Tuning an antibody Fv against a winged helix domain

The starting design is an antibody Fv with a heavy chain (HC) and a light chain (LC), set against a Homologous-pairing protein 2 winged helix domain-containing protein. All structures and effects on binding described here come from computation, not experiment.

Target: MADSQANSVPRQPGEPPPEQVYAEMNPCEPYSVSNIVDTFEDTSRWTVQRRLNTLVEDGKISKKKHGENRVSYWIPK

Starting design: VH: EVKLVESGGGLVQPGGSLKLSCAASGITIEDDELSWVRQTPEKRLEWVAYIKSKGSNKYYPDTVKGRFTISRDNAKNSLYLQMSSLRSEDTAMYYCAREFSTESEYRITEVWGAGTTVTVSS VL: DIQMTQSPSSLSASLGGKVTITCKASQDVDDILAWYQHKPGKGPRLLIQYASLLSPDIPSRFTGSGSGRDYSFSISNLEPEDIAIYYCLQLNPPFTFGGGTQLEIK

Numbering is sequential along each chain, and residues without an HC or LC label belong to the target. Both chains meet the helix bearing Arg45, Trp46 and Arg50. HC Glu33 pairs with Arg45, and LC Asp30 and Asp31 pair with Arg51 and Arg50, respectively. CDR-H2 lies along the stretch from Val37 to Ser44, while CDR-H3 reaches toward Lys63 and Val71.

1. HC S104P replaces a CDR-H3 serine that grazes Asn69. After this mutation, the binder is predicted to bind more loosely. Proline makes no steady contact and the pose shifts, perhaps because its ring restricts the loop backbone.

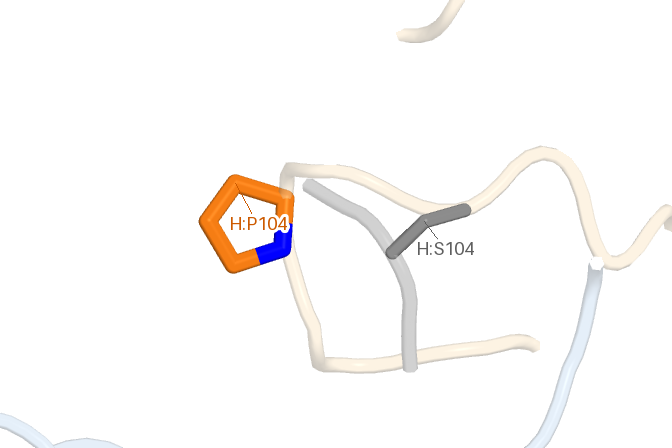
HC S104P with the old binder overlaid on the new pose, the old side chain gray and the new orange; no target residue (blue in other close-ups) is near enough to draw. Each close-up shows one of several predicted models, with close polar atoms joined by dashes; the text counts only contacts that most of the models share.

2. LC P93E changes a CDR-L3 proline in faint contact with Pro10, Arg11 and Ser44. Predicted affinity falls sharply. No reliable pose emerges, possibly because this site accommodates a negative charge poorly.

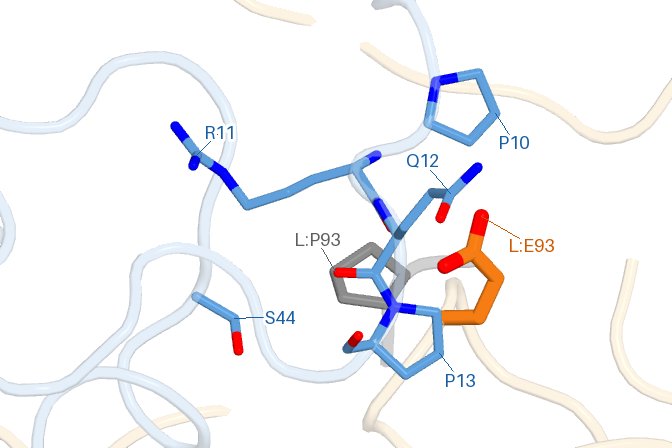
LC P93E overlaid on the earlier pose, near Pro10, Arg11 and Ser44.

3. LC Y50I replaces a CDR-L2 tyrosine that packs against Trp46 and Arg50 and hydrogen-bonds to the Trp46 backbone. The variant is predicted to bind more loosely. Isoleucine keeps both packing partners, but the pose shifts, suggesting that the lost hydrogen bond helps position the binder.

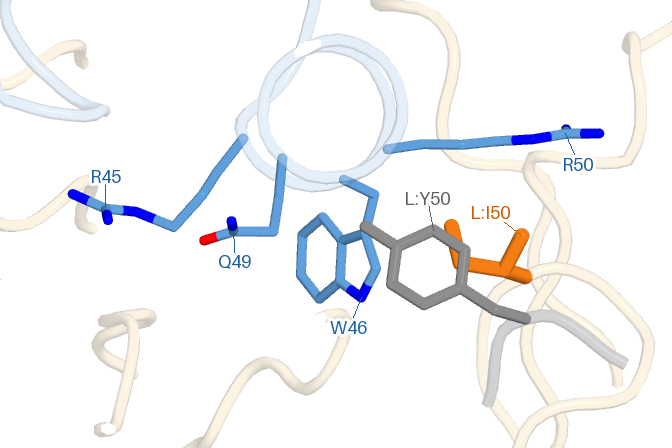
LC Y50I beside Trp46 and Arg50.

4. HC T102Q lengthens a CDR-H3 residue with no steady target contact. With this mutation, modelled binding is weaker. Glutamine only brushes Asn69 and Val71, and neighboring HC Glu103 leaves Arg70. The longer side chain may disturb the loop.

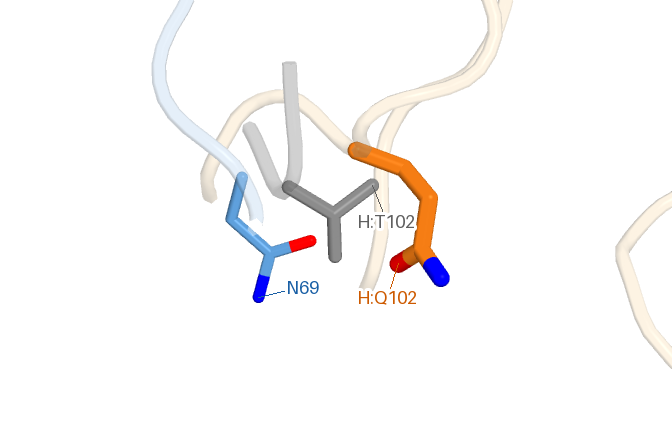
HC T102Q near Asn69.

5. LC F95P replaces a CDR-L3 phenylalanine that just reaches Ser44. Computed affinity drops steeply. There is no dependable pose, and so light a contact hardly explains it. The ring may instead support the loop or the pairing of the chains.

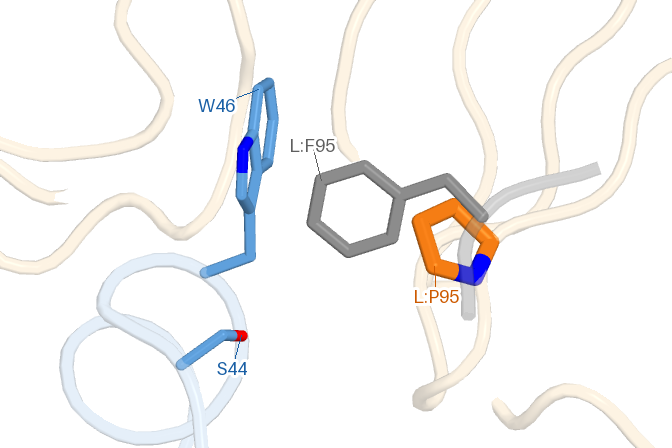
LC F95P overlaid on the earlier pose, near Ser44 and Trp46.

6. LC F95I puts a branched hydrophobic residue at the same site beside Ser44. This variant is expected to bind far more loosely. Again no pose is reliable, suggesting that phenylalanine's shape matters beyond its hydrophobicity.

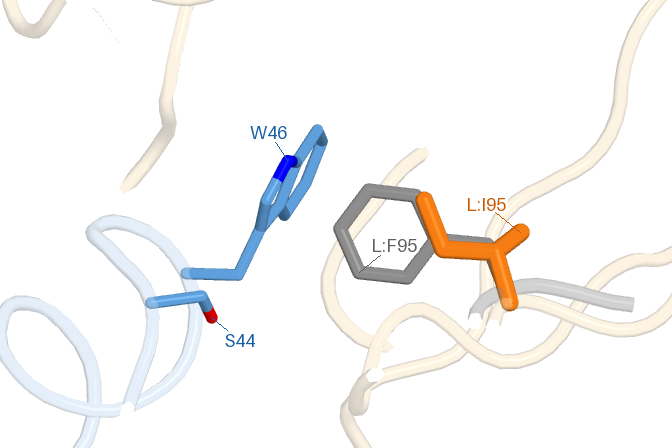
LC F95I overlaid on the earlier pose, near Ser44 and Trp46.

7. HC Y106W enlarges a CDR-H3 tyrosine that packs on Asn53 and Lys63 and hydrogen-bonds to the latter. Afterward, the binder is expected to bind about as before. Tryptophan keeps only Asn53, so the Lys63 contacts appear dispensable. The starting design remains the running best.

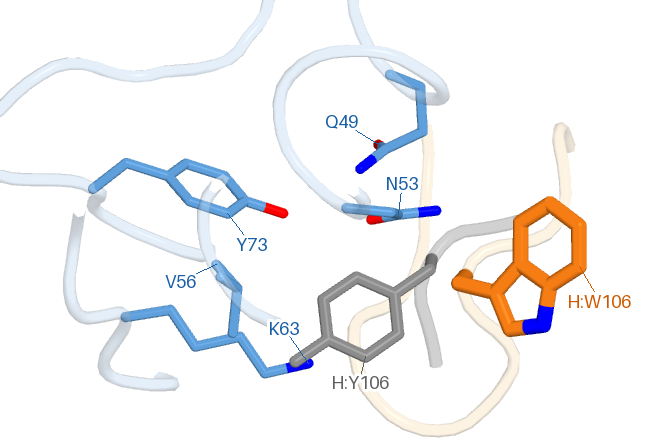
HC Y106W near Asn53 and Lys63.

8. HC E33W removes the CDR-H1 glutamate that packs against Arg45 and forms a salt bridge with it. Predicted affinity is much worse. Tryptophan rests on Val37 and Ser44 instead, which apparently cannot replace the charge pair.

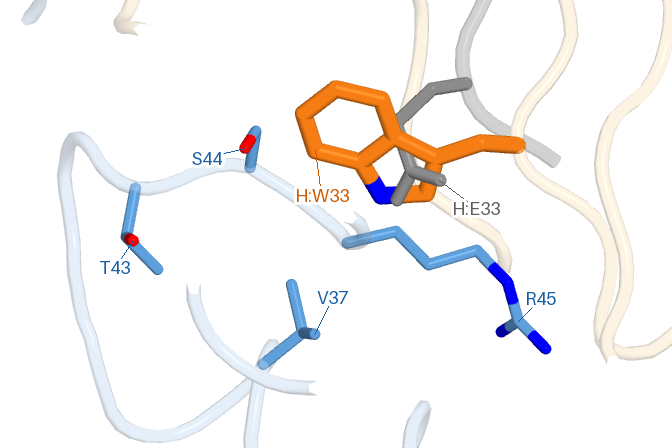
HC E33W among Val37, Ser44 and Arg45.

9. LC I32F changes a CDR-L1 isoleucine nestled against Trp46, Thr47 and Arg50. The variant is predicted to bind far more weakly. No credible pose is found, plausibly because the ring is too bulky for this stretch of helix.

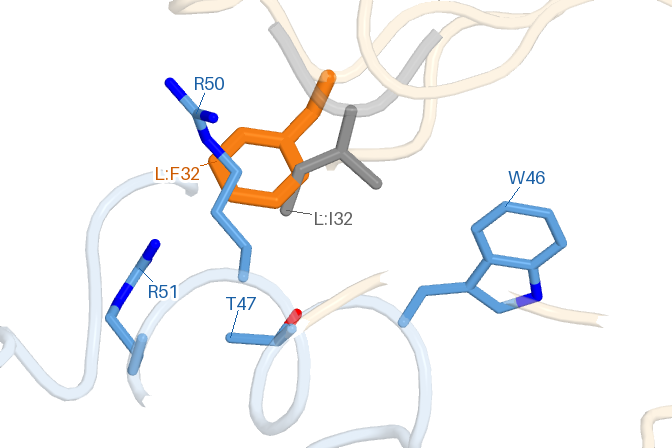
LC I32F overlaid on the earlier pose, by Trp46, Thr47 and Arg50.

10. HC N57Q extends a CDR-H2 asparagine that hydrogen-bonds to Ser8 and the Glu41 backbone. After this mutation, the binder is predicted to bind more tightly. Glutamine bonds to the backbone of Asp38 and Phe40 and packs on Glu41. Its extra methylene probably brings the amide within reach of these better placed partners. This variant becomes the running best.

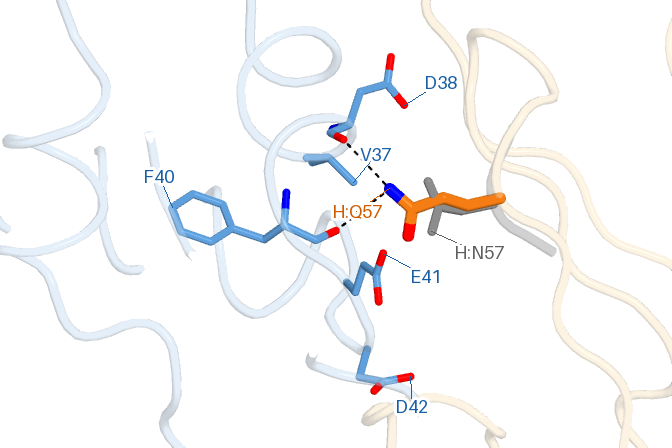
HC N57Q with the old binder overlaid on the new pose, near Asp38, Phe40 and Glu41.

11. HC E33I and LC F95Y come together. The glutamate packs on Val37 and pairs with Arg45, while the phenylalanine now rests on Ser44. Computed affinity declines sharply. Isoleucine touches Arg45 without a salt bridge, tyrosine keeps Ser44, and CDR-H2 loses hydrogen bonds to Phe40 and Thr43. The missing charge pair fits the E33W result, but either mutation could contribute.

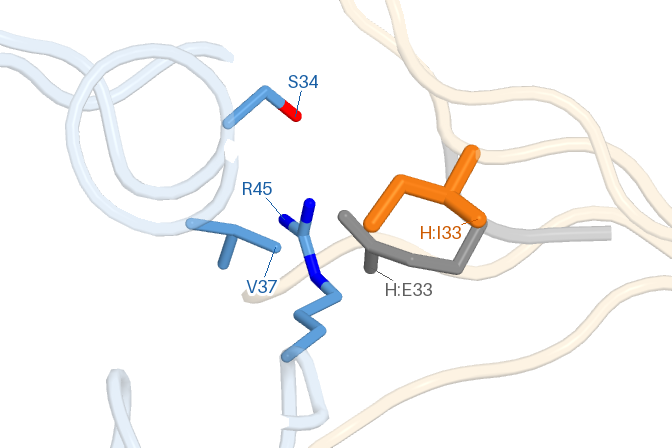
HC E33I near Ser34, Val37 and Arg45.

12. LC D30S is combined with LC L91V. The aspartate touches Pro13 and Gly14 and forms salt bridges with Arg50 and Arg51; the CDR-L3 leucine packs on Trp46 and bonds through its backbone to Ser44. The variant is expected to bind much more loosely. It has no reliable pose. Losing the charge beside the arginines is a plausible cause, though valine's effect cannot be separated.

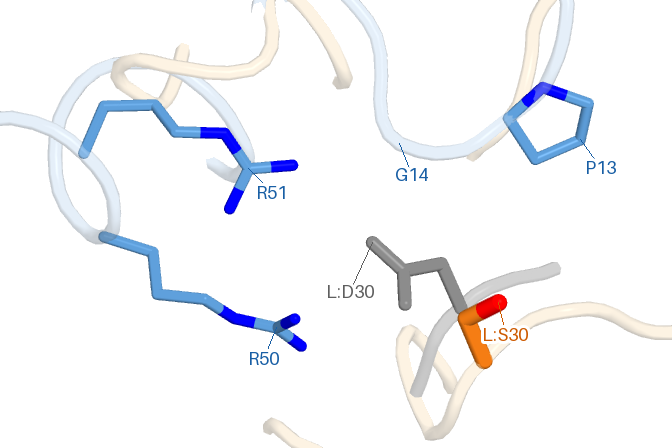
LC D30S overlaid on the earlier pose, near Pro13, Gly14, Arg50 and Arg51.

13. HC E110I replaces a CDR-H3 glutamate that skims Trp46. With this mutation, modelled binding is tighter. Isoleucine packs on Trp46, and its nonpolar surface probably suits the indole better than a carboxylate does. HC Glu105 also gains bonds to Asn53 and Lys63, although HC Glu99 loses its bond to Trp46. The running best now carries HC N57Q and E110I.

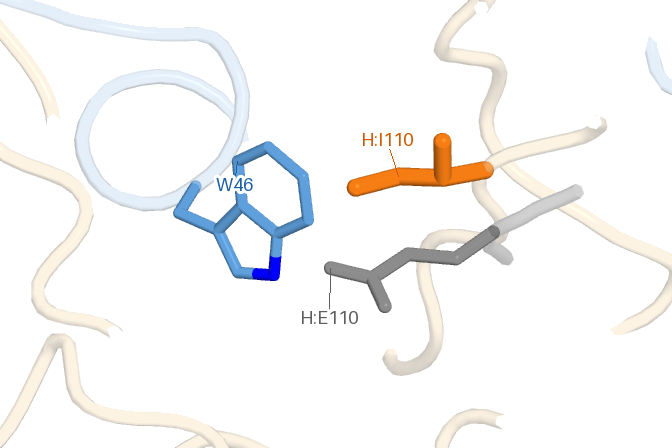
HC E110I beside Trp46.

14. HC T102F places an aromatic ring where threonine grazes Asn69. Predicted affinity falls greatly. Phenylalanine finds no steady partner, and HC Glu105 loses its bonds to Asn53 and Lys65. As with glutamine, added bulk seems to unsettle the loop.

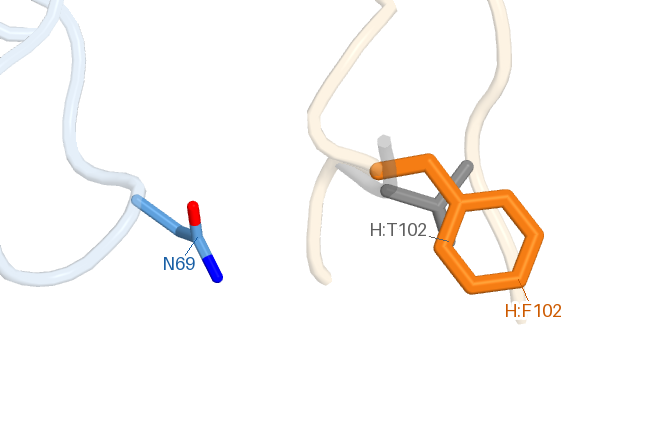
HC T102F near Asn69.

15. HC I108V accompanies LC P93L. The CDR-H3 isoleucine packs on Arg45 and Trp46, and the proline now lies against Asp42, Thr43 and Ser44. The variant is predicted to bind more tightly. Both replacements keep those partners, valine adds Gln49, and HC Glu99 regains its bond to Trp46. The nonpolar surfaces may fit better, but neither mutation can be credited alone. Both join the running best.

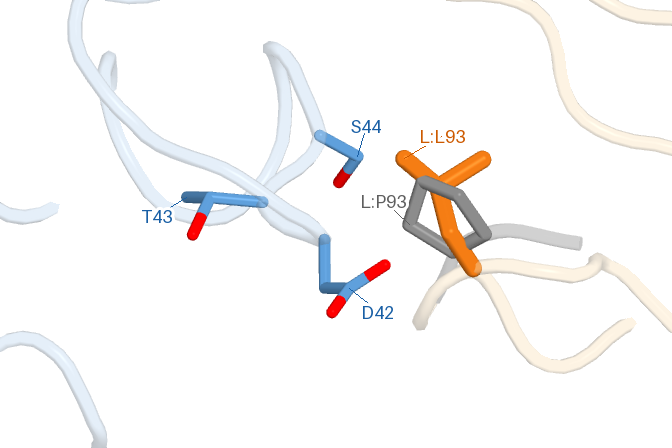
LC P93L against Asp42, Thr43 and Ser44.

16. HC S53A and LC L91A trim a CDR-H2 serine that hydrogen-bonds to Asp38 and the leucine that meets Ser44 and Trp46. After both mutations, the binder is expected to bind about as before. HC Ala53 bonds to Asp38 through its backbone, LC Ala91 keeps both contacts, and LC Ala34 now touches Trp46. Backbone bonds and nearby packing may cover for the lost atoms. Neither mutation is kept.

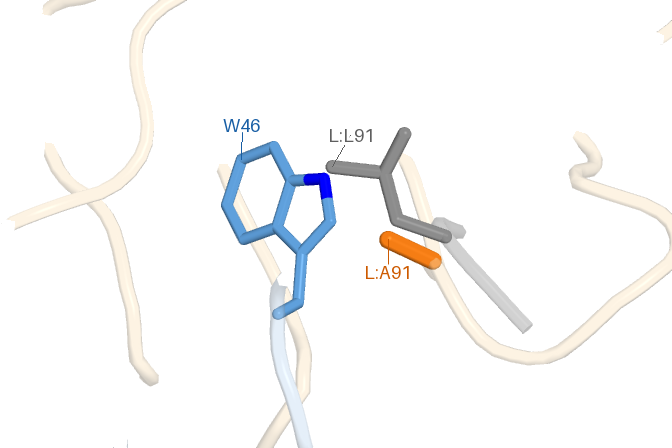
LC L91A beside Trp46.

17. HC E103D shortens a CDR-H3 glutamate that packs on Lys65, Gly67 and Asn69 and hydrogen-bonds with the latter two. Predicted affinity holds about steady. Aspartate gives up Gly67 but bonds with Lys65 and Asn69, so this loop seems to accept either length. The running best is unchanged.

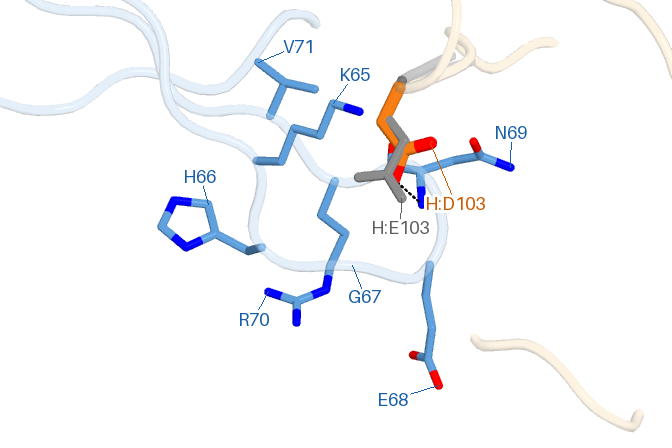
HC E103D beside the stretch from Lys65 to Val71.

The best design overall is variant 15, carrying HC N57Q, I108V and E110I with LC P93L. Its modelled interface is confident, and it is predicted to bind far better than the start.

Final design: VH: EVKLVESGGGLVQPGGSLKLSCAASGITIEDDELSWVRQTPEKRLEWVAYIKSKGSQKYYPDTVKGRFTISRDNAKNSLYLQMSSLRSEDTAMYYCAREFSTESEYRVTIVWGAGTTVTVSS VL: DIQMTQSPSSLSASLGGKVTITCKASQDVDDILAWYQHKPGKGPRLLIQYASLLSPDIPSRFTGSGSGRDYSFSISNLEPEDIAIYYCLQLNLPFTFGGGTQLEIK

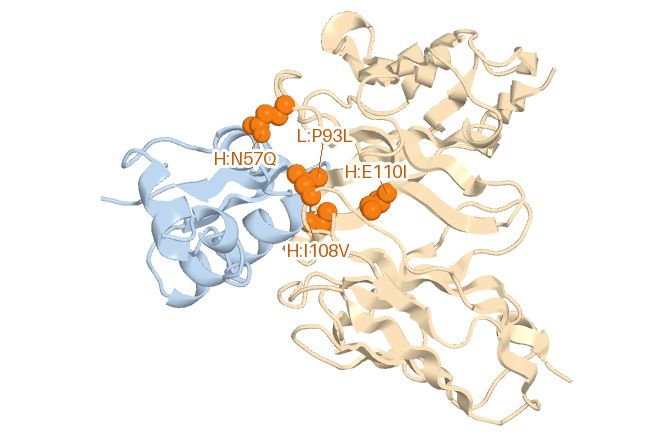
The final complex, with the target pale blue, the binder pale orange and the changed side chains as orange spheres.

The predictions favor a binder that surrounds Trp46 with nonpolar side chains and meets the nearby arginines with acids. HC Val108, HC Ile110, LC Ile32 and LC Tyr50 supply the packing, with the tyrosine also bonding to the target backbone. HC Glu33 pairs with Arg45, and LC Asp30 with Arg50 and Arg51, though the aspartate is never changed alone. Along Asp38 to Ser44, the favored residues are glutamine at HC 57 to reach the backbone, an uncharged residue such as leucine at LC 93, and phenylalanine at LC 95. HC 53, 103 and 106 and LC 91 show some latitude. The predictions argue against removing the arginine-facing acids, adding bulk at LC 32 or HC 102, placing glutamate at LC 93 or proline at HC 104, and giving up the aromatic residues at LC 50 and 95.